The target is a glutathione transferase from Mesangiospermae.

Target sequence: MVVKVYGPHCASAKRVLVCLVEKEIEFEVVPINVLKGEHKDPEYLKLQPFGNVPVIKDGDYTLYESRAIMRYYAEKYRSQGVELLGKTIEEKGLVEQWLEVEAHNFNPPAYNLVIHVLFPSLLVDGTPDPKVIEESEAKLVKVLNIYEERLSKNKYLAGDFFSLADISHLPFTDYIVNNMGKDYLIKERKNVSAWWDDISSRPSWNKILESYRPPV

Starting minibinder sequence: GELSEEDYEFLRDRLREYFAFLDEKSFQSLLALFAEAFEDFFDDNGGPSREEKDRFIRRSAAEMADSLV

Predicted complex (target, then binder):
């Protein structure tokens, strides 16, 4: 049975795809043509009521939200591929903690920077606001300083093991480093920089980047 | 309908603006998808104005951008 991953190869979808590769789970991407409004079709909205991507189908089972999908597959396939949830309840607690830090502290300022710098068409008048960029960067700096301290004592965010908490950062950190002219945010922090070099060099990430280039 | 050279260049130039960060291979794939959708929009012999074409491109670019984030 092949897992179907619905949606274009967006940032959120890349979290799922890297997780599936790390867990050695076979999958197939099913395109959603957003230019024809397929993400808003009544049938698609039955799968994802917010009209977002990605969605997975695994036989009759449907799940959306990239971070939930990662947790589902990391748990379902604990015995194969890379262990992504830690080996103890305490390590799993830290994985969950750092996933929540990513979702609530890292992602919002990173998202604001990405849309203002790379995707101004998403802005109300199409014009980047320098004040929002400055404020979002300042918030992200605070988050990255916390990461710097954490990574001075641990190889990865959740501990001395690679996990979903690291995977969740891959897509937006990639935008920051490689597309926005803001790689200094990562590289001027010695331990954050080493962490990024490590996680971004993984075969899983490079396979997904090579295989599923934007826009589809 | 096949796009006129003028319409295709207009589309390409606007998409370069919205997706400046894409490498050339990815940009050409994006342009091909938009060109197909743009042809469907222009299938009406009365044809949209330059302003209507620009609005369609901008809205379609926003939908694509949203899917990439």
């Amino acid at each position: 049975m092949v897992v179907k991953v619905y949606g274009p190869h967006c940032a959120s979808a890349k979290r799922v795809l890297v997780c599936l590769v790390e867990k050695e789970i076979e999958f197939e991407v099913v395109p959603i043509n957003v230019l024809k409004g397929e993400h808003k079709d009544p049938e698609y909205l039955k799968l994802q009521p917010f009209g977002n991507v990605p969605v997975i189908k695994d036989g009759d089972y449907t799940l959306y939200e990239s971070r939930a999908i990662m947790r589902y597959y990391a748990e379902k396939y604990r015995s194969q591929g890379v262990e992504l949830l830690g080996k103890t309840i305490e390590e799993k607690g830290l994985v969950e903690q750092w996933l929540e830090v990513e979702a609530h502290n890292f992602n919002p300022p990173a998202y604001n920077l990405v849309i203002h710098v790379l995707f101004p068409s998403l802005l109300v008048d199409g014009t980047p606001d320098p004040k929002v960029i400055e404020e979002s960067e300042a918030k992200l700096v605070k988050v990255l300083n916390i990461y710097e301290e954490r990574l001075s004592k641990n190889k990865y965010l959740a501990g001395d093991f690679f996990s979903l908490a690291d995977i969740s950062h891959l897509p937006f950190t990639d935008y920051i480093v490689n597309n926005m002219g803001k790689d200094y945010l990562i590289k001027e922090r010695k331990n954050v920089s080493a962490w990024w070099d490590d996680i971004s060099s993984r075969p899983s990430w490079n396979k997904i980047l090579e295989s599923y280039r934007p826009p589809v | 309908g096949e796009l006129s050279e003028e319409d295709y260049e207009f589309l390409r130039d606007r998409l370069r603006e919205y997706f400046a960060f894409l490498d050339e291979k990815s940009f050409q794939s994006l342009l091909a998808l938009f060109a197909e959708a743009f042809e469907d929009f222009f299938d009406d012999n009365g044809g949209p104005s330059r302003e209507e074409k620009d609005r369609f491109i901008r809205r379609s670019a926003a939908e694509m951008a949203d899917s990439l984030v």

All structures here are computed, and every verdict on binding comes from a predicted score for the interface, not from a measurement.

Step 1 makes the replacements D40Q and S67N in the starting binder, and predicted stability is essentially unchanged. Q40 gives up the salt bridge from D40 to target K36, while N67 rests against target V34 as serine does. The bridge appears dispensable, although the two effects could offset each other. The starting design remains the incumbent, the best design so far and the basis for the next step.

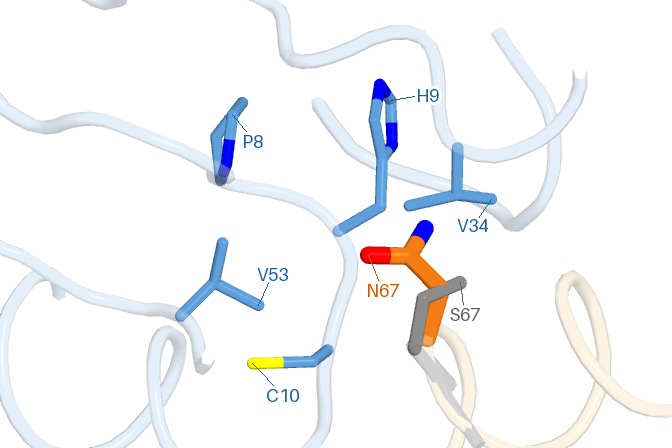
Binder S67N, with the old side chain in gray, the new one in orange, and target residues including H9, V34 and V53 in blue. In every panel, a dashed line is a polar contact in that particular model; the text goes by what most predictions agree on, which may be fewer bonds.

Step 2 combines K25R with V69L and is predicted to stabilize the complex. At the binder's C terminus, V69 touches target Y111, F119 and F172. Leucine keeps these, reaches target I115 and forms backbone hydrogen bonds with target S12, so its extra carbon may fill this hydrophobic pocket better. In helix 2, K25 has no lasting contact, whereas R25 lies against target R213 despite their shared positive charge. Neither replacement can be credited alone, and both enter the incumbent.

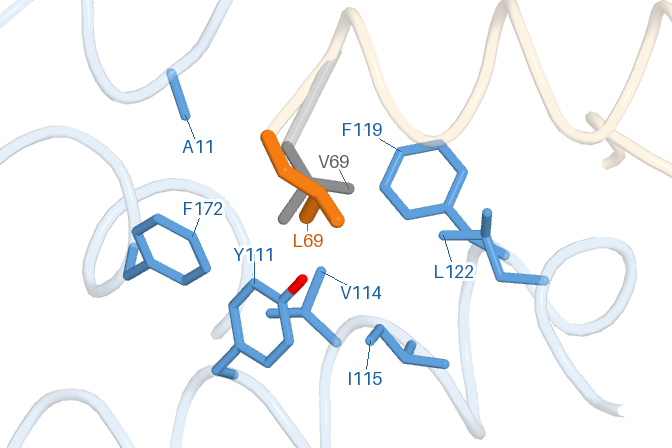
Binder V69L among target Y111, I115, F119 and F172.

Step 3, M64Q in helix 3, is inferior by the score. Methionine nestles against target L35 and P215, while glutamine only grazes target V34 and L35. The side chains are similar in length, which suggests that a polar amide is a poor match for this nonpolar patch. M64 stays.

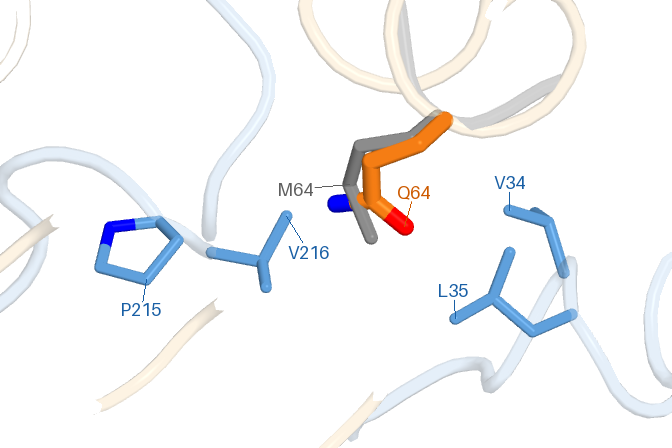
Binder M64Q beside target V34, L35 and P215.

In step 4, A61H is predicted to destabilize the complex greatly. This helix 3 alanine just brushes target S121. Histidine presses against that serine and hydrogen-bonds to it, but binder Y18 loses its own contact there. The ring may crowd out its neighbor at a cost that a new hydrogen bond cannot repay.

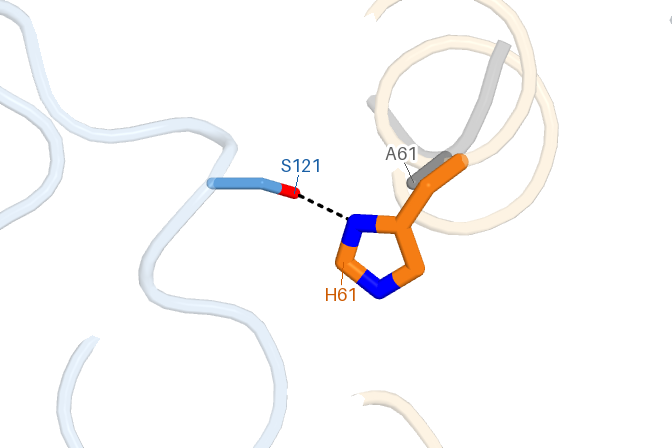
Binder A61H next to target S121.

Step 5 places S26V and F34V in helix 2, and the pair is inferior to the incumbent by the score. S26 hydrogen-bonds to the backbone of target P214; valine, lacking a hydroxyl, merely leans on the proline. V34 in the binder still meets target L35, with a smaller side chain. Elsewhere, binder M64 parts from target P215, and binder S67 loses a hydrogen bond to target H9. Either replacement could be responsible.

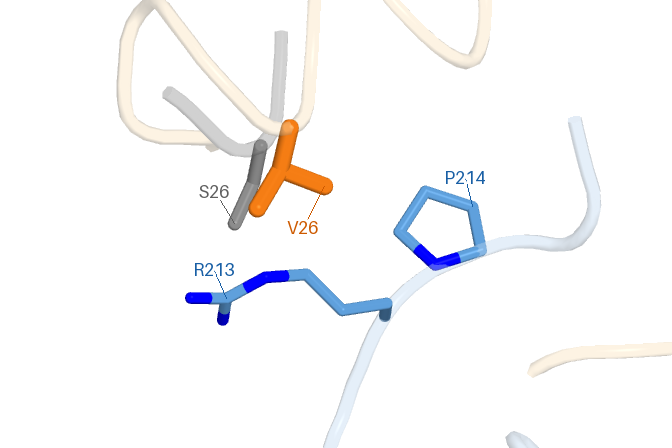
Binder S26V near target R213 and P214.

Step 6 tries A65L, and a large destabilization is predicted. Both residues sit in helix 3 against target F119 and L122. With leucine, however, binder F19 leaves target F119, binder F21 leaves target N179, and the salt bridge from binder E36 to target K36 breaks. Added bulk here may shift the binder enough to loosen other contacts.

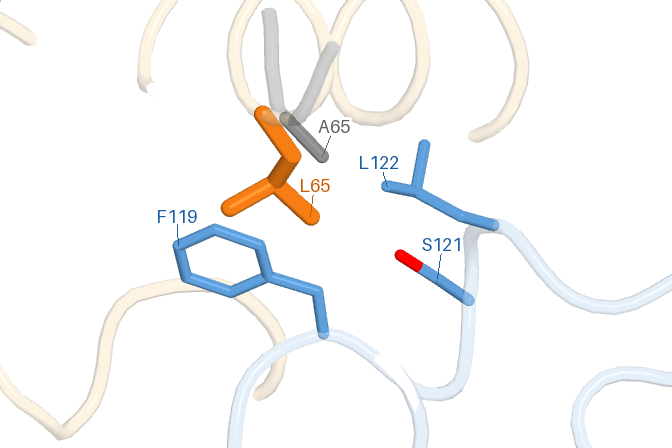
Binder A65L with target F119, S121 and L122.

Step 7, A65N, is far inferior by the score. Asparagine retains alanine's contacts and adds a hydrogen bond to target S121, yet binder F19 again separates from target F119. Since a polar and a nonpolar replacement share this loss, limited room is a likelier explanation than polarity alone.

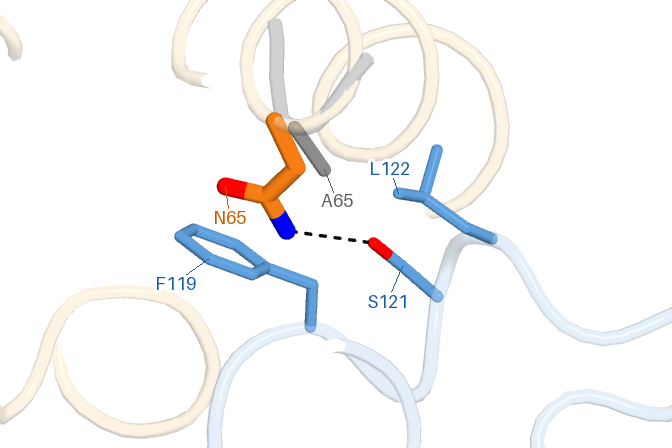
Binder A65N with target F119, S121 and L122.

Step 8 pairs R25M with L69A, which is predicted to destabilize the complex severely. M25 still lies against target R213 and removes the pairing of like charges, although neighboring binder S26 loses its bond to target P214. A69 reaches only target Y111, giving up I115, F119, F172 and the hydrogen bonds to S12. An underfilled pocket is a plausible cause, but the step does not isolate it.

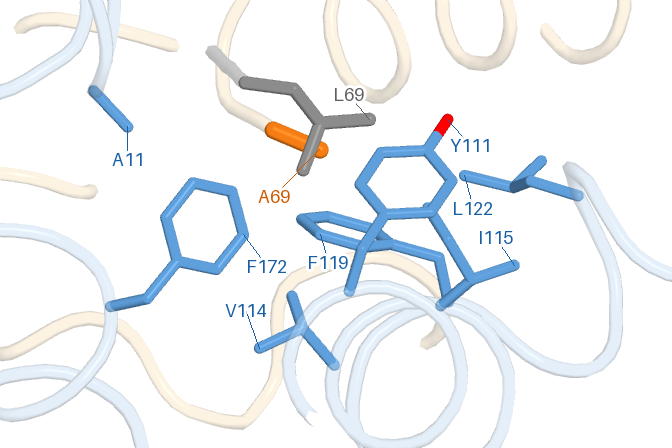
Binder L69A among target Y111, I115, F119 and F172.

Step 9 introduces F34W and S60F, and by the score the variant is far inferior. In the incumbent, F34 rests on target L35 and S60 skims the same residue. Two enlarged side chains might compete for that space, but the variant cannot be placed reliably on the target, so there are no new contacts to support the idea.

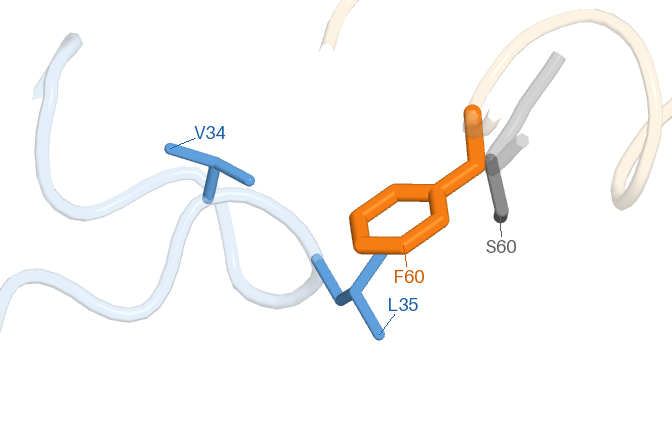
Binder S60F, laid onto the earlier design's pose, beside target V34 and L35.

In step 10, F21Y and F34Y together are predicted to destabilize the complex. Each adds a hydroxyl to a ring. In the loop after helix 1, Y21 keeps target L118 and F119 but loses N179, while Y34 stays on target L35. The links from binder E36 to target K36 and from binder S67 to target H9 also disappear. One or both of these largely nonpolar sites may accommodate a hydroxyl poorly.

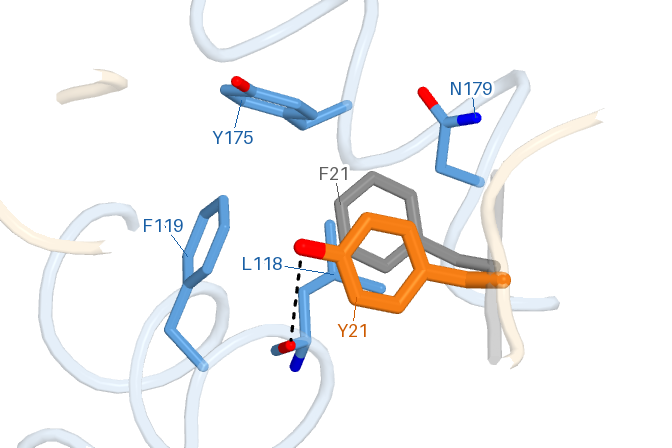
Binder F21Y with target L118, F119, Y175 and N179.

Step 11 makes Y18L and L69V, giving a design inferior by the score. In helix 1, Y18 lies against target S121, whereas leucine makes only glancing contact with target L118 and S121. V69 keeps target Y111, I115 and F119 but loses F172 and the bonds to S12. Both side chains shrink, and either loss of reach could matter.

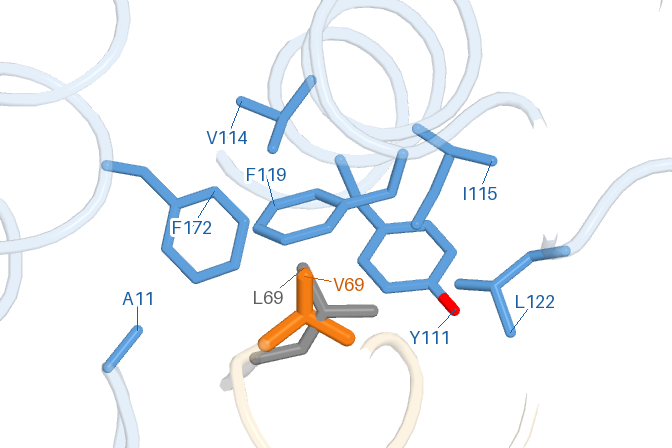
Binder L69V among target Y111, I115, F119 and F172.

Step 12 joins A65F to L68M, and the prediction is a less stable complex. M68 reproduces leucine's contacts with target A11, F119, Y175 and P214. F65 adds target S121 to alanine's contacts, but binder F19 once more comes away from target F119. The echo of steps 6 and 7 points toward position 65, without proving it responsible.

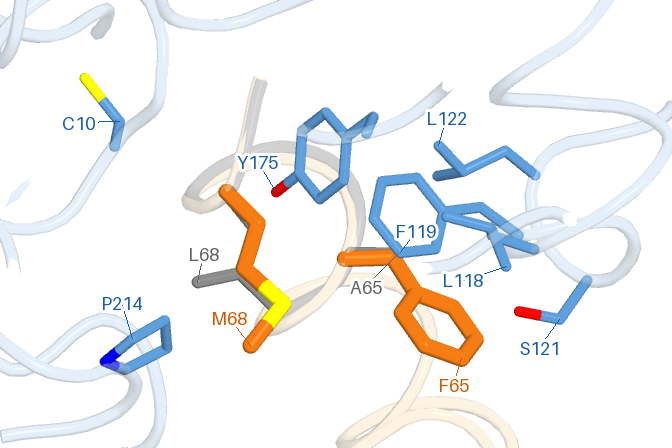
Binder A65F and L68M with target F119, S121, L122, Y175 and P214.

Step 13, F19M with L68N, is predicted to destabilize the complex strongly. In the incumbent, loop residue F19 and helix 3 residue L68 both touch target F119, and L68 also meets target P214. The variant's pose is too uncertain to interpret, though a short polar amide would plausibly cover this nonpolar surface poorly.

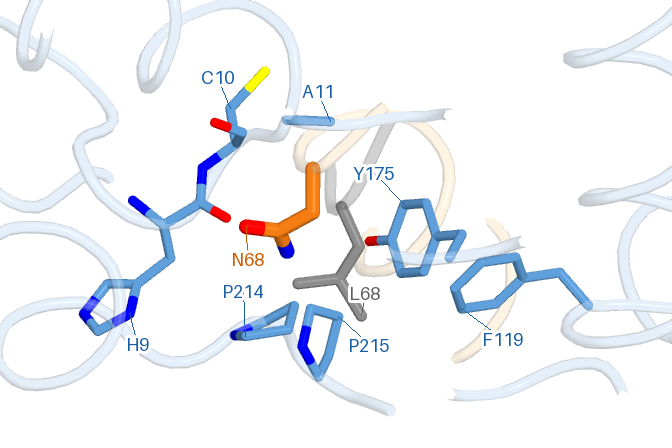
Binder L68N near target A11, F119, Y175 and P214.

Step 14 tests A65Y alone and is far inferior by the score. No dependable pose emerges to show what becomes of alanine's contacts with target F119 and L122. Every larger residue tried here accompanies a setback, consistent with a tight space. Size does not explain everything, since the variant carrying F65 and M68 suffers less.

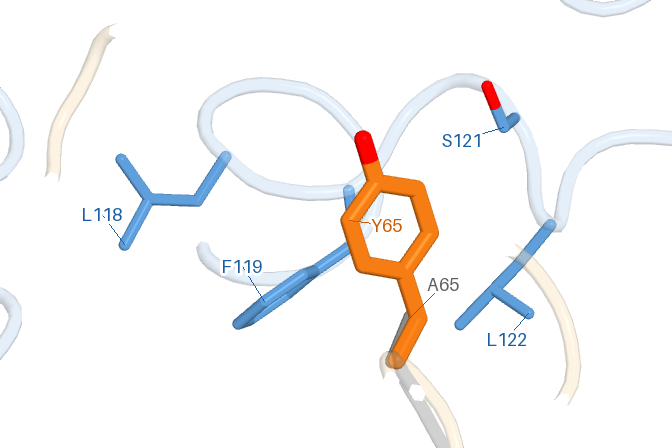
Binder A65Y with target L118, F119, S121 and L122.

Step 15 brings in F19P and L68K, with a large predicted destabilization. Proline removes an aromatic ring from contact with target F119 and restricts the loop's backbone, while lysine puts a charge where leucine meets target F119 and P214. Either could be costly, but the modelled placement is too doubtful to say. The incumbent is still the design from step 2.

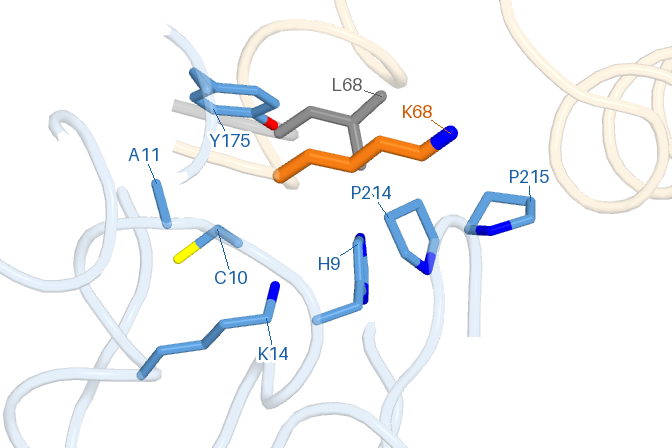
Binder L68K, laid onto the earlier design's pose, near target A11, K14, Y175 and P214.

Step 16 combines S26D and E63I, and the result is superior by the score. D26 trades serine's hydrogen bond to the target P214 backbone for a salt bridge with target R213, a negative charge that may also ease the closeness of binder R25 to that arginine. In helix 3, I63 gives up glutamate's hydrogen bond to target H39 and salt bridge to target K40, and makes hydrophobic contact with target V34 instead. Their separate contributions are unknown, and both are carried forward.

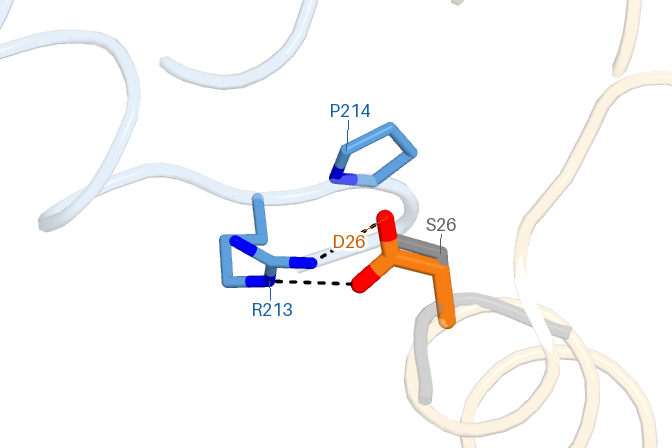
Binder S26D beside target R213 and P214.

Step 17 makes L68M on its own, which is predicted to stabilize the complex and is kept. Both residues touch target F119 and hydrogen-bond through their backbones to target A11 and Y175. In the incumbent from step 16, leucine no longer contacts target P214, and methionine restores that contact, probably through its longer, more flexible chain. The same replacement appears in step 12, a reminder that an inferior pair can contain a change that helps in another setting.

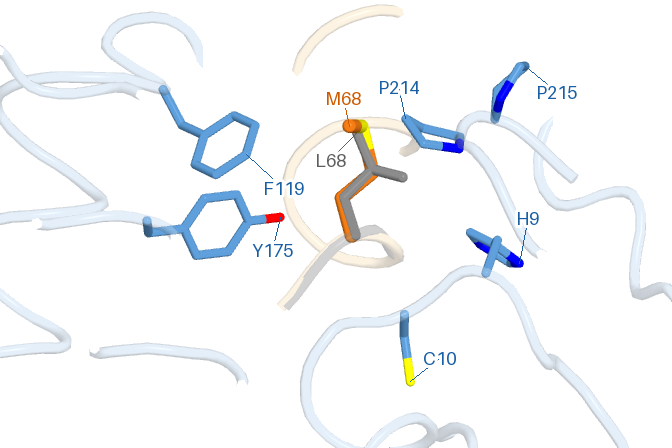
Binder L68M with target F119, Y175, P214 and P215.

The best design overall is that of step 17. It carries K25R, S26D, E63I, L68M and V69L, is far superior to the start by the score, and has a confidently predicted interface.

Final sequence: GELSEEDYEFLRDRLREYFAFLDERDFQSLLALFAEAFEDFFDDNGGPSREEKDRFIRRSAAIMADSML

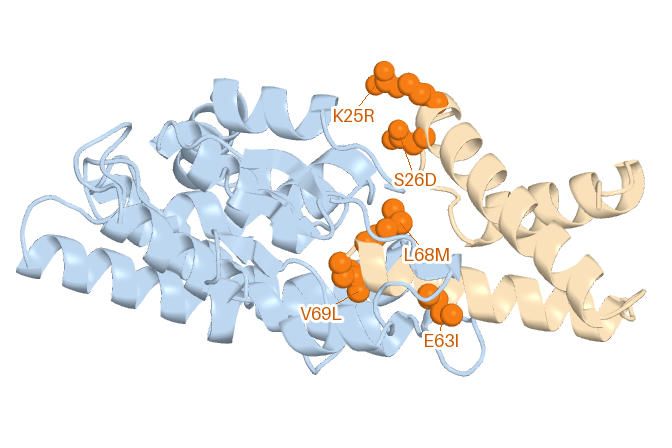
The whole final complex, with the target in pale blue, the binder in pale orange and side chains that differ from the start as orange spheres.

The predictions favor a binder that surrounds target F119 with well-fitted nonpolar side chains: leucine at 69 for the pocket shared with target Y111, I115 and F172, methionine at 68 reaching target P214, and phenylalanines at 19 and 21. Binder I63, M64 and F34 cover a second nonpolar patch at target V34 and L35, Y18 rests on target S121, and an aspartate at 26, beside R25, pairs with target R213. Single replacements support the choices at binder positions 61, 64, 65 and 68; the others rest on paired changes.

The predictions also favor keeping alanine at binder positions 61 and 65, where helix 3 passes close to target S121 and L122. They disfavor added bulk there even when it brings a hydrogen bond, as well as polar side chains at 64 or 68 and a shorter one at 69.